# Mutating a minibinder against a MerR-type protein

The binder covered a largely helical surface on an HTH merR-type domain-containing protein from Bacillota. That surface included a patch rich in leucine, alanine and methionine, a connecting loop, and one side of a long helix dotted with charged residues.

Target sequence: MKEIFYKIGEVAEMLNIEQHTLRYLEHTLRLKIKRDERSDRLYTEADLETLRLIMKLKNENGLNTTAIRMALGNMEESSETALATQTSTASIDLSELGASIRKIAEQNDELLAQNKNLEQRIMELEQKMAKRDERREEKIDELIKIWRKEQDDRGKSWLSKLTGK

Starting binder, 86 residues in three helices: SEIARMRRRLRRQLKRLKRLSRRSEELYRRIASGEDDDRQKLQILVVMVRFLSMRIKRNMRRLADYILANGLSPEVAREIYEAANN

Folding the sequences together gives this model.
């Protein structure tokens, strides 16, 4: 599938924000946006999804830019064990954060259950694809044998004409 | 195979999602009871769970795309899309 890239002007329009806001978010949150040969930003669909979630998170109570930046910096599996902060923020609304945590937990449990239900069927498709690859290889080998036999028969007929048999 | 690689990645991410979700719930409970006060850590964990869930759904859609592109099962692909988009 062909990957689609967007320029900063297109992304700004799609998100209904100004281009300087995109540059600010990239810098502040340390986003890794690809660039072409001219240093023009090239956004992917994954970058758009990330930016949409960032915009949504900035509008939610109890979450701040520092939390978003630090979360993005700790998304690597090896980094999560080093996650330790001593900063206390007294003005966080625990009730709203608690409601968000419960909603997220319910959504994640559903996501986990749906993936478990699909696991066996996906494994069967993997096997089906492996069998198709095997049959394709067998057919290719058969065609090679036919081609080689035609080359041999053509050669023998030529030689037979030379010997007068 | 490509499906096996995508499936292993999803399994790894789902296991991590479960672990991080549990950690965020436990920390919330401890803060609410007064046993802990690191609210910034809780914010970070919650945001990490949100981004990880988004990445899992994106990878599920990529798997469904791959299944369709190889003519394997439109039905399974459709079910994967439904799971990823809800």
């Amino acid at each position: 599938m062909k990957e689609i890239f967007y320029k900063i002007g297109e992304v700004a329009e799609m998100l209904n924000i100004e281009q300087h806001t995109l540059r600010y978010l990239e810098h502040t949150l340390r986003l890794k946006i690809k660039r072409d040969e001219r240093s023009d930003r090239l956004y992917t669909e994954a970058d758009l999804e990330t930016l949409r979630l960032i915009m949504k998170l900035k509008n939610e109570n109890g979450l701040n830019t520092t939390a978003i930046r630090m979360a993005l910096g700790n998304m690597e599996e090896s980094s999560e064990t080093a996650l330790a902060t001593q900063t206390s923020t007294a003005s966080i609304d625990l009730s709203e954060l608690g409601a968000s945590i419960r909603k997220i937990a319910e959504q994640n449990d559903e996501l986990l259950a749906q993936n478990k239900n699909l696991e066996q069927r996906i494994m069967e498709l993997e096997q089906k694809m492996a069998k198709r690859d095997e049959r394709r290889e067998e057919k290719i080998d058969e065609l090679i044998k036919i081609w080689r036999k035609e080359q041999d028969d053509r050669g023998k007929s030529w030689l037979s004409k030379l010997t007068g048999k | 195979s490509e499906i096996a690689r995508m499936r292993r990645r999803l399994r790894r991410q789902l296991k991590r999602l479960k672990r991080l979700s549990r950690r965020s719930e436990e920390l919330y409970r401890r803060i609410a009871s007064g046993e802990d006060d690191d609210r910034q850590k809780l914010q970070i964990l919650v945001v990490m769970v949100r981004f990880l869930s988004m990445r899992i759904k994106r990878n599920m859609r990529r798997l469904a795309d791959y299944i369709l592109a190889n003519g394997l099962s439109p039905e399974v692909a459709r079910e994967i899309y439904e799971a990823a988009n809800n």

All structures and binding effects here were computed from how a predictive model judged the interface, not measured. Each variant carried the binder mutations in its heading and was compared with the current lead, initially the starting design.

## 1. Isoleucine 44 to phenylalanine, tyrosine 66 to methionine

Ile44, in helix 2, lay against target Ala67, Met70, Ala71 and Leu83, while Tyr66 grazed target Met129. Against the current lead, this variant lost heavily on predicted affinity. Phe44 traded target Ala67 and Leu83 for Asn74, and Met66 made no lasting contact. The ring may have been too bulky, though neither mutation was tested alone.

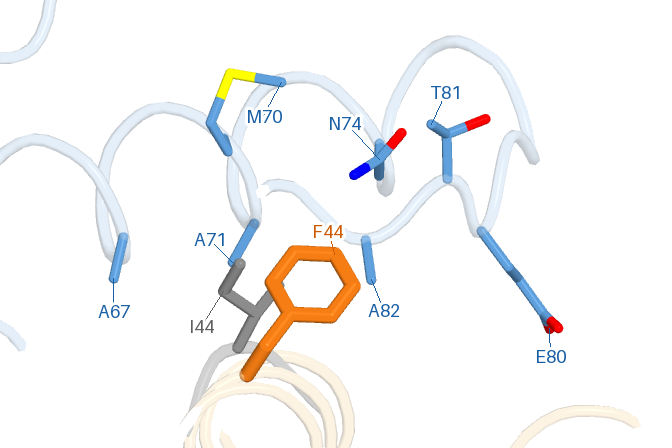
Isoleucine 44 to phenylalanine near target Ala67, Met70, Ala71 and Asn74, with the old side chain gray, the new one orange and target residues blue. The close-ups each come from a single predicted structure, whose polar contacts are dashed; only those that persist from model to model count as bonds in the text.

## 2. Leucine 17 to phenylalanine, isoleucine 44 to phenylalanine

Leu17, in helix 1, touched target Asn108, and Ile44 sat as before. With both mutations, the modelled interaction was far weaker than the current lead's. Phe17 spread across target Ile104, Gln107, Asn108 and Leu111, while Phe44 again lost target Ala67. Being common to both variants, Phe44 was the likelier culprit.

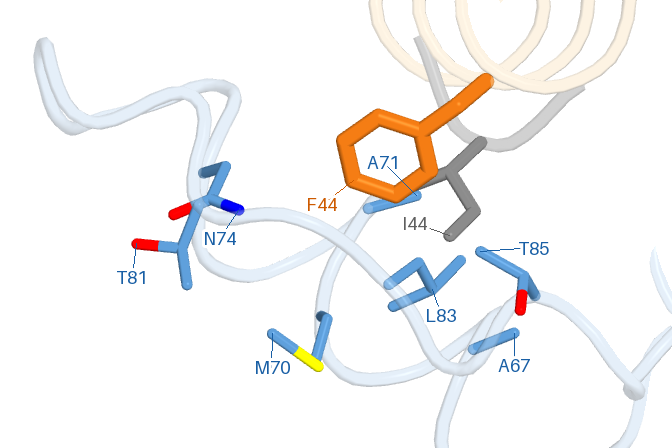
Isoleucine 44 to phenylalanine near target Ala67, Met70, Ala71 and Leu83.

## 3. Arginine 7 to lysine

Arg7, in helix 1, touched target Ile122 and Met123 and formed a salt bridge with Glu126. The computed comparison came out about even. Lys7 lost target Met123 but kept the bridge, so either positive side chain apparently sufficed.

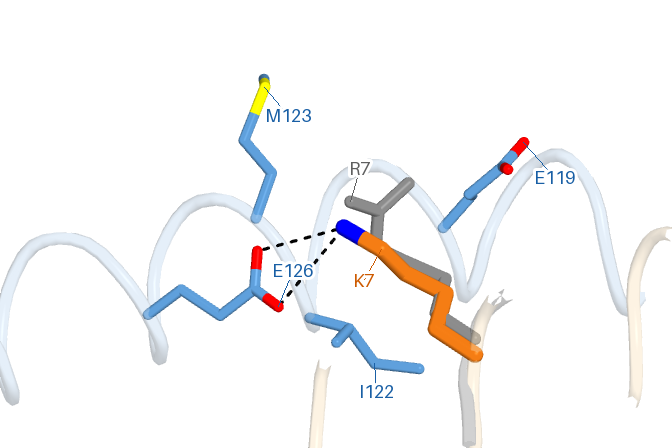
Arginine 7 to lysine near target Ile122, Met123 and Glu126.

## 4. Arginine 55 to threonine, arginine 58 to lysine

In helix 2, Arg55 rested on target Met75, while Arg58 touched target Ala46 and paired with Glu49. These mutations were predicted to disfavor complex formation. Thr55 only brushed target Leu53, and Lys58 found no regular partner. The shorter side chains probably lacked the necessary reach.

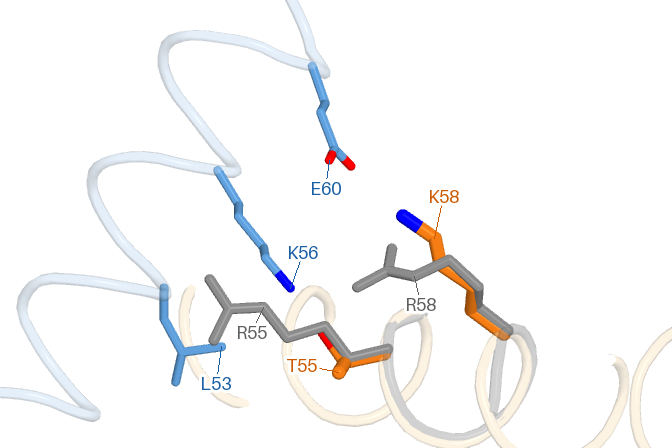
Arginine 55 to threonine and arginine 58 to lysine near target Leu53, Lys56 and Glu60, with the old binder laid onto the new pose.

## 5. Serine 21 to glutamine, phenylalanine 51 to leucine

Ser21, in helix 1, hydrogen-bonded to target Asn108. Phe51, in helix 2, nestled among target Leu53, Ile54, Leu57, Ile68, Leu72 and Met75. Of the two designs, the better predicted binder was the variant, which became the current lead. Gln21 kept its bond to target Asn108, added one to Asp109 and touched Ala105. Leu51 met target Leu53, Ala71, Leu72 and Met75. Longer polar reach, an easier hydrophobic fit, or both may have helped.

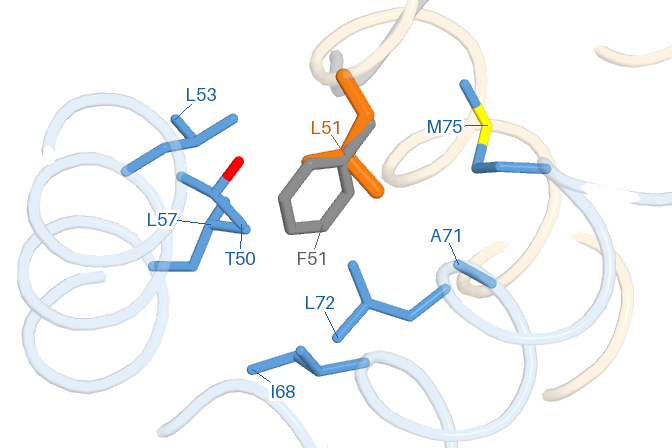
Phenylalanine 51 to leucine among target Leu53, Leu57, Ala71, Leu72 and Met75.

## 6. Isoleucine 67 to methionine

Ile67, late in helix 2, leaned on target Leu125. Against the current lead, this variant lost on predicted affinity. Met67 hardly reached that leucine, suggesting that a branched side chain held the contact better than a flexible one.

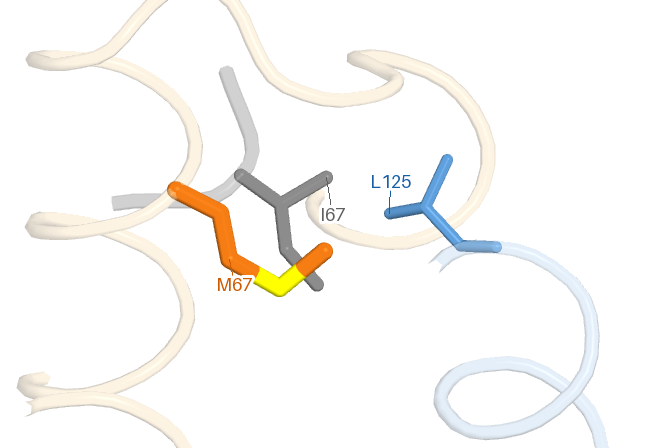
Isoleucine 67 to methionine beside target Leu125.

## 7. Asparagine 86 to glutamine

Asn86, the binder's last residue, had no consistent target partner. With glutamine there, the modelled interaction roughly matched the current lead's. Gln86 touched target Glu110 and hydrogen-bonded to Gln114, but contacts from a presumably mobile chain end may be worth little.

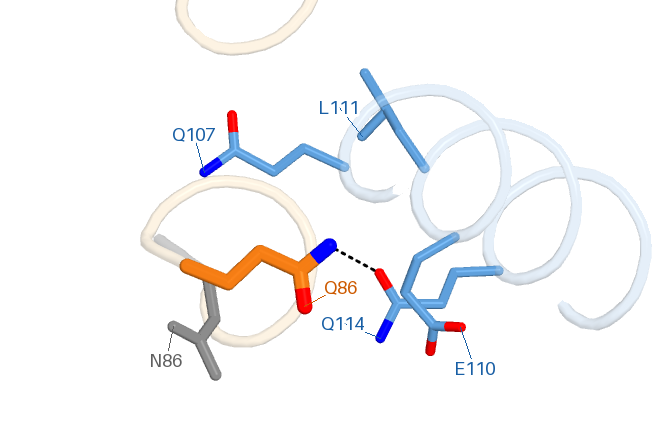
Asparagine 86 to glutamine near target Glu110 and Gln114.

## 8. Valine 76 to leucine

Val76, in helix 3, contacted target Arg121 and Leu125. The prediction rated the variant about equivalent to the current lead. Leu76 exchanged target Leu125 for Ile122, apparently swapping one hydrophobic contact for a comparable one.

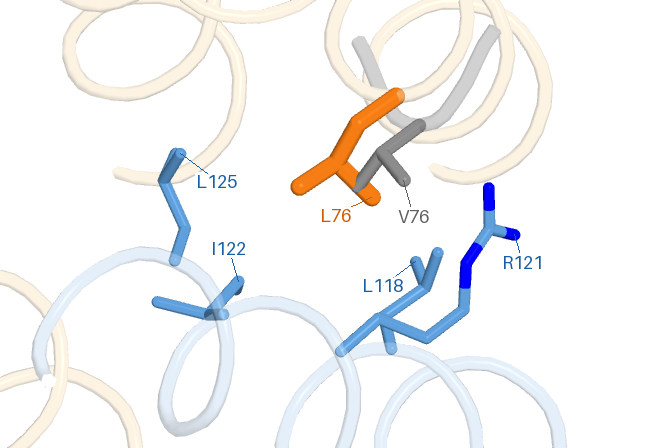
Valine 76 to leucine near target Arg121, Ile122 and Leu125.

## 9. Leucine 14 to alanine

Leu14, in helix 1, lay against target Leu112 and Asn115. The mutation was predicted to leave complex formation essentially unaffected. Ala14 still touched target Leu112, so the larger side chain seemed dispensable.

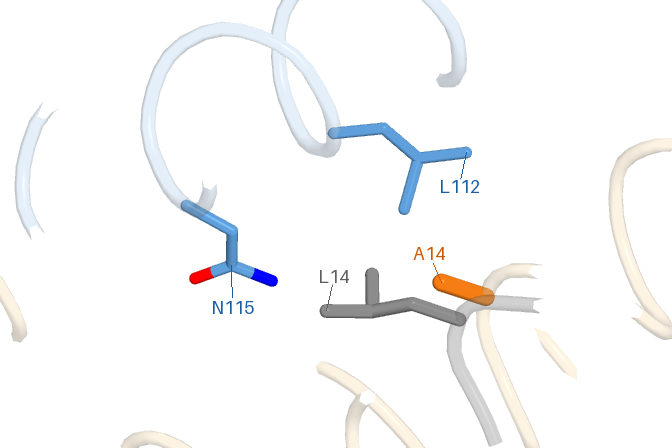
Leucine 14 to alanine near target Leu112 and Asn115.

## 10. Leucine 52 to glutamine, serine 53 to glycine

In helix 2, Leu52 touched target Met75 and Ser53 hydrogen-bonded to target Asn108. Of the two designs, the current lead was the better predicted binder. Gln52 still met the methionine, but Gly53 lost the bond. That loss, glycine's tendency to loosen helices, or a polar group against methionine could each have contributed.

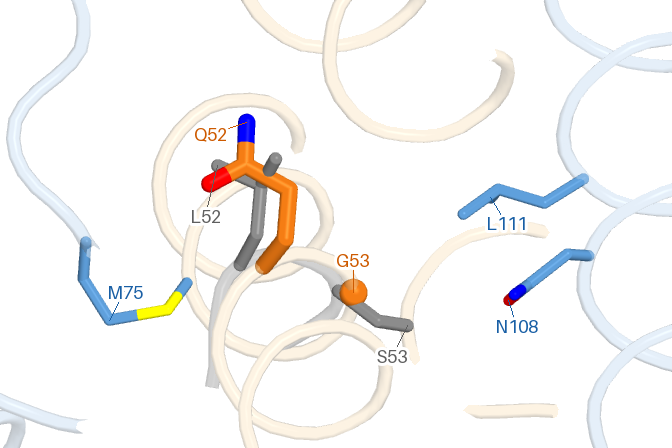
Leucine 52 to glutamine and serine 53 to glycine near target Met75, Asn108 and Leu111.

## 11. Aspartate 38 to serine, isoleucine 80 to leucine

Asp38, in a loop, hydrogen-bonded to target Thr85, and Ile80, in helix 3, touched target Ile122. Against the current lead, the variant fell behind on predicted affinity. Ser38 had no lasting contact, and Leu80 moved over to target Leu118. Either the lost bond or the altered packing might have been responsible.

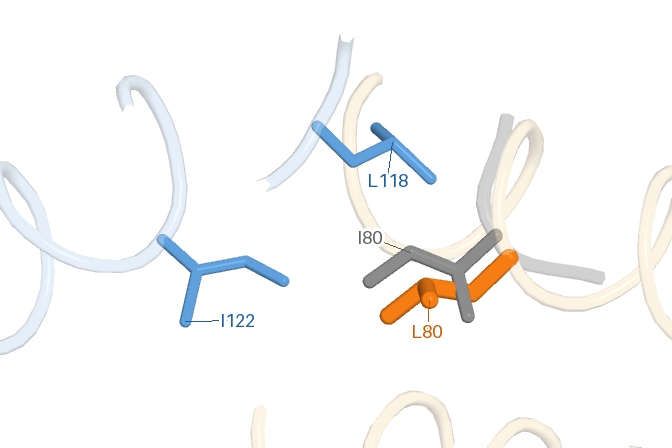
Isoleucine 80 to leucine near target Leu118 and Ile122.

## 12. Leucine 51 to phenylalanine, lysine 57 to tyrosine

Leu51 sat among target Leu53, Ala71, Leu72 and Met75, while Lys57, also in helix 2, touched target Leu111. With these mutations, the modelled interaction was far weaker than the current lead's. Phe51 regained its original neighbors and Tyr57 kept target Leu111, but the binder shifted. Aromatic bulk may have displaced it, though the two effects could not be separated.

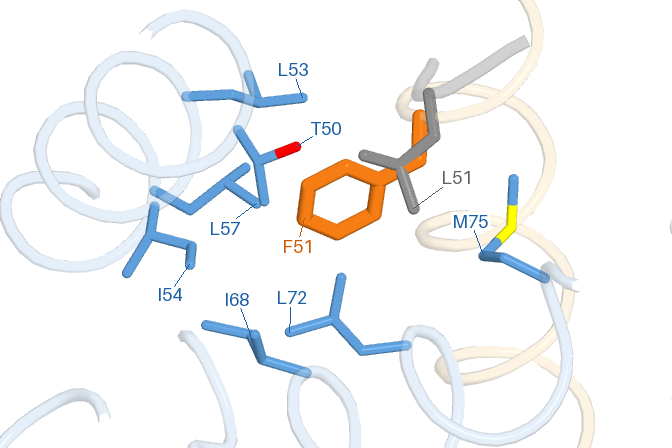
Leucine 51 to phenylalanine among target Leu53, Ile54, Leu57, Ile68, Leu72 and Met75.

## 13. Arginine 55 to aspartate

Arg55 lay along target Met75. In the computed comparison, this variant came out far worse. Asp55 made no sustained contact, the pose shifted, and binder Arg50 lost its salt bridge to target Glu60. As with threonine earlier, a short side chain probably could not cover the methionine, and negative charge near target Glu76 may have compounded this.

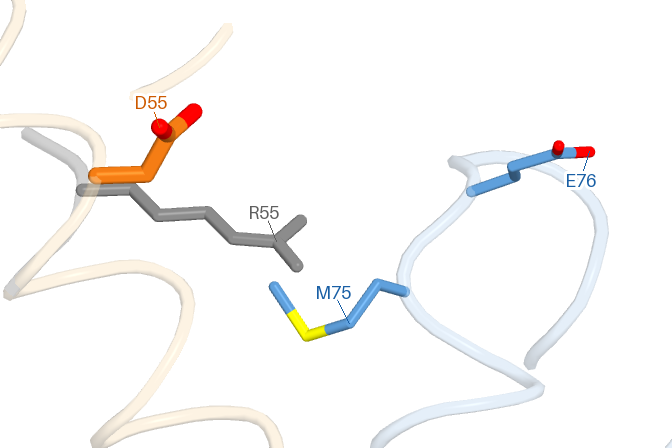
Arginine 55 to aspartate near target Met75 and Glu76.

## 14. Lysine 18 to glutamate, methionine 60 to isoleucine

Lys18, in helix 1, touched target Leu112, and Met60, in helix 2, touched target Leu111 and Asn115. The pair was predicted to hinder complex formation. The binder adopted a different pose, with Glu18 at target Leu111 and Ile60 at target Ile101 and Ala105. That rearrangement obscured each mutation's role.

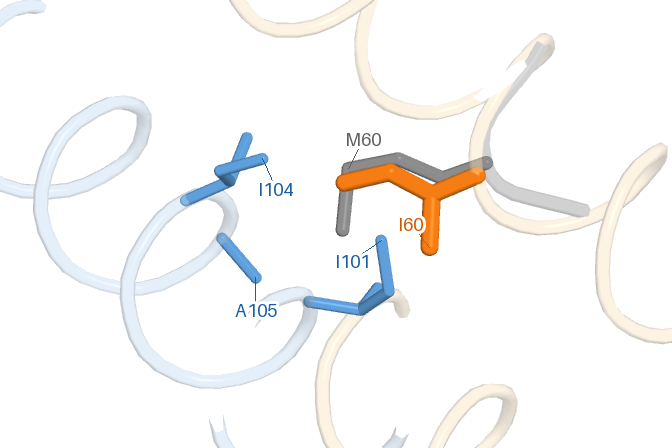
Methionine 60 to isoleucine near target Ile101, Ile104 and Ala105, with the old binder laid onto the new pose.

## 15. Leucine 14 to glutamate, aspartate 38 to glycine

Leu14 contacted target Leu112 and Asn115, and Asp38 bonded to target Thr85. Neither the variant nor the current lead emerged as the better predicted binder. Glu14 kept target Leu112 and hydrogen-bonded to Asn115, while Gly38 merely skimmed target Ser88. Asp38's bond thus looked expendable, casting suspicion on Leu80 in variant 11.

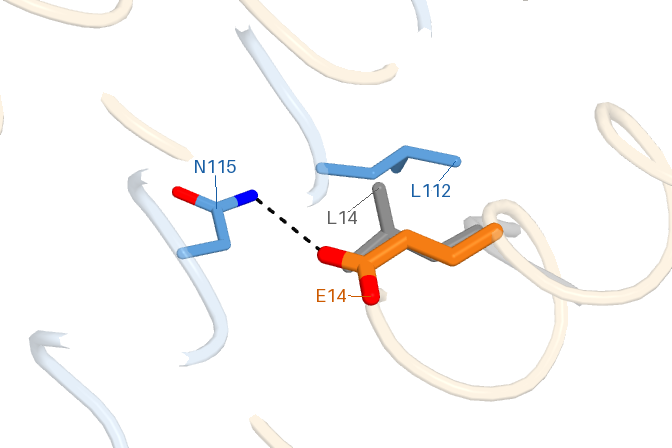
Leucine 14 to glutamate near target Leu112 and Asn115.

## 16. Alanine 83 to valine

Ala83, in helix 3, faced target Gln114. Against the current lead, the valine variant lost on predicted affinity. Val83 kept that contact, but binder Lys57 lost target Leu111 and binder Met60 lost target Asn115. The added bulk may have nudged the helices apart.

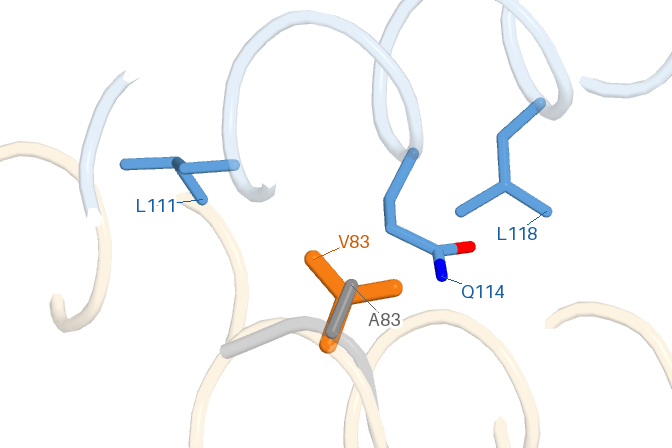
Alanine 83 to valine near target Leu111, Gln114 and Leu118.

## 17. Valine 47 to alanine

Val47, in helix 2, pressed against target Leu63 and Ala71. With alanine there, the modelled interaction was stronger, and this variant became the current lead. Ala47 only lightly touched target Leu57, Leu63, Ala67 and Ala71. Meanwhile, binder Gln40 and Gln43 gained hydrogen bonds to target Asn64, and binder Arg50 left the like-charged target Lys56, although it also lost Glu60. The smaller side chain plausibly let the helix seat better.

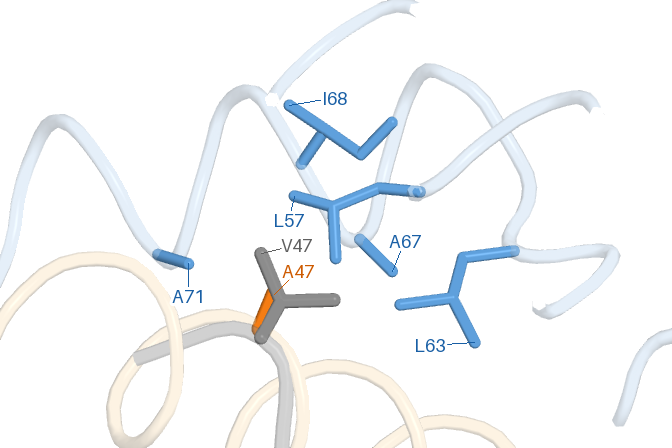
Valine 47 to alanine among target Leu57, Leu63, Ala67 and Ala71.

## 18. Valine 49 to methionine

Val49, in helix 2, made glancing contact with target Ile104 and Asn108. The computed result was about level with the current lead. Met49 settled against target Ile104, but binder Val46 lost target Leu97, which perhaps offset the gain.

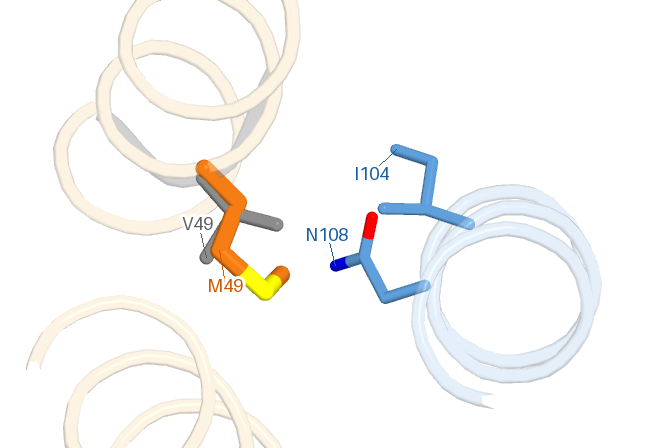
Valine 49 to methionine near target Ile104 and Asn108.

## What the predictions favor

The best design was variant 17, which carried serine 21 to glutamine, phenylalanine 51 to leucine and valine 47 to alanine. Its interface was modelled confidently, and it was predicted to bind better than the starting design.

Final sequence: SEIARMRRRLRRQLKRLKRLQRRSEELYRRIASGEDDDRQKLQILVAMVRLLSMRIKRNMRRLADYILANGLSPEVAREIYEAANN

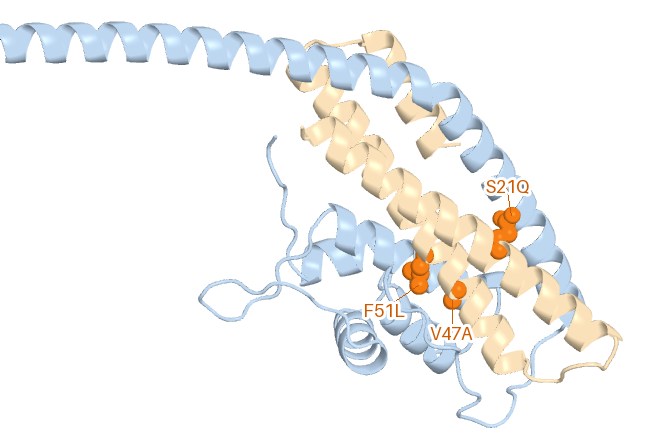
The whole final complex, with the target pale blue, the binder pale orange and side chains differing from the start as orange spheres.

Against the target patch around Leu53, Ala71 and Met75, the predictions favored modest aliphatic side chains on helix 2: Ile44, Ala47 and Leu51, the last arriving together with Gln21. Long arginines at binder positions 55 and 58 appeared to suit target Met75 and Glu49, respectively.

Along the target's long helix, the preferred binder offered hydrogen bonds from Gln21 and Ser53 to target Asn108, and a positive charge at position 7 for target Glu126. It also kept branched Ile67 and Ile80 against target Leu125 and Ile122, and a small Ala83 opposite target Gln114. Binder positions 14, 49, 76 and 86 tolerated the substitutions tried.

The predictions argued most directly against aspartate at binder position 55, methionine at 67 and valine at 83. Paired mutations also cast doubt on aromatics at 44, 51 and 57, and on glycine at 53. Overall, the models favored side chains that fitted the available space over those that simply touched more of the target.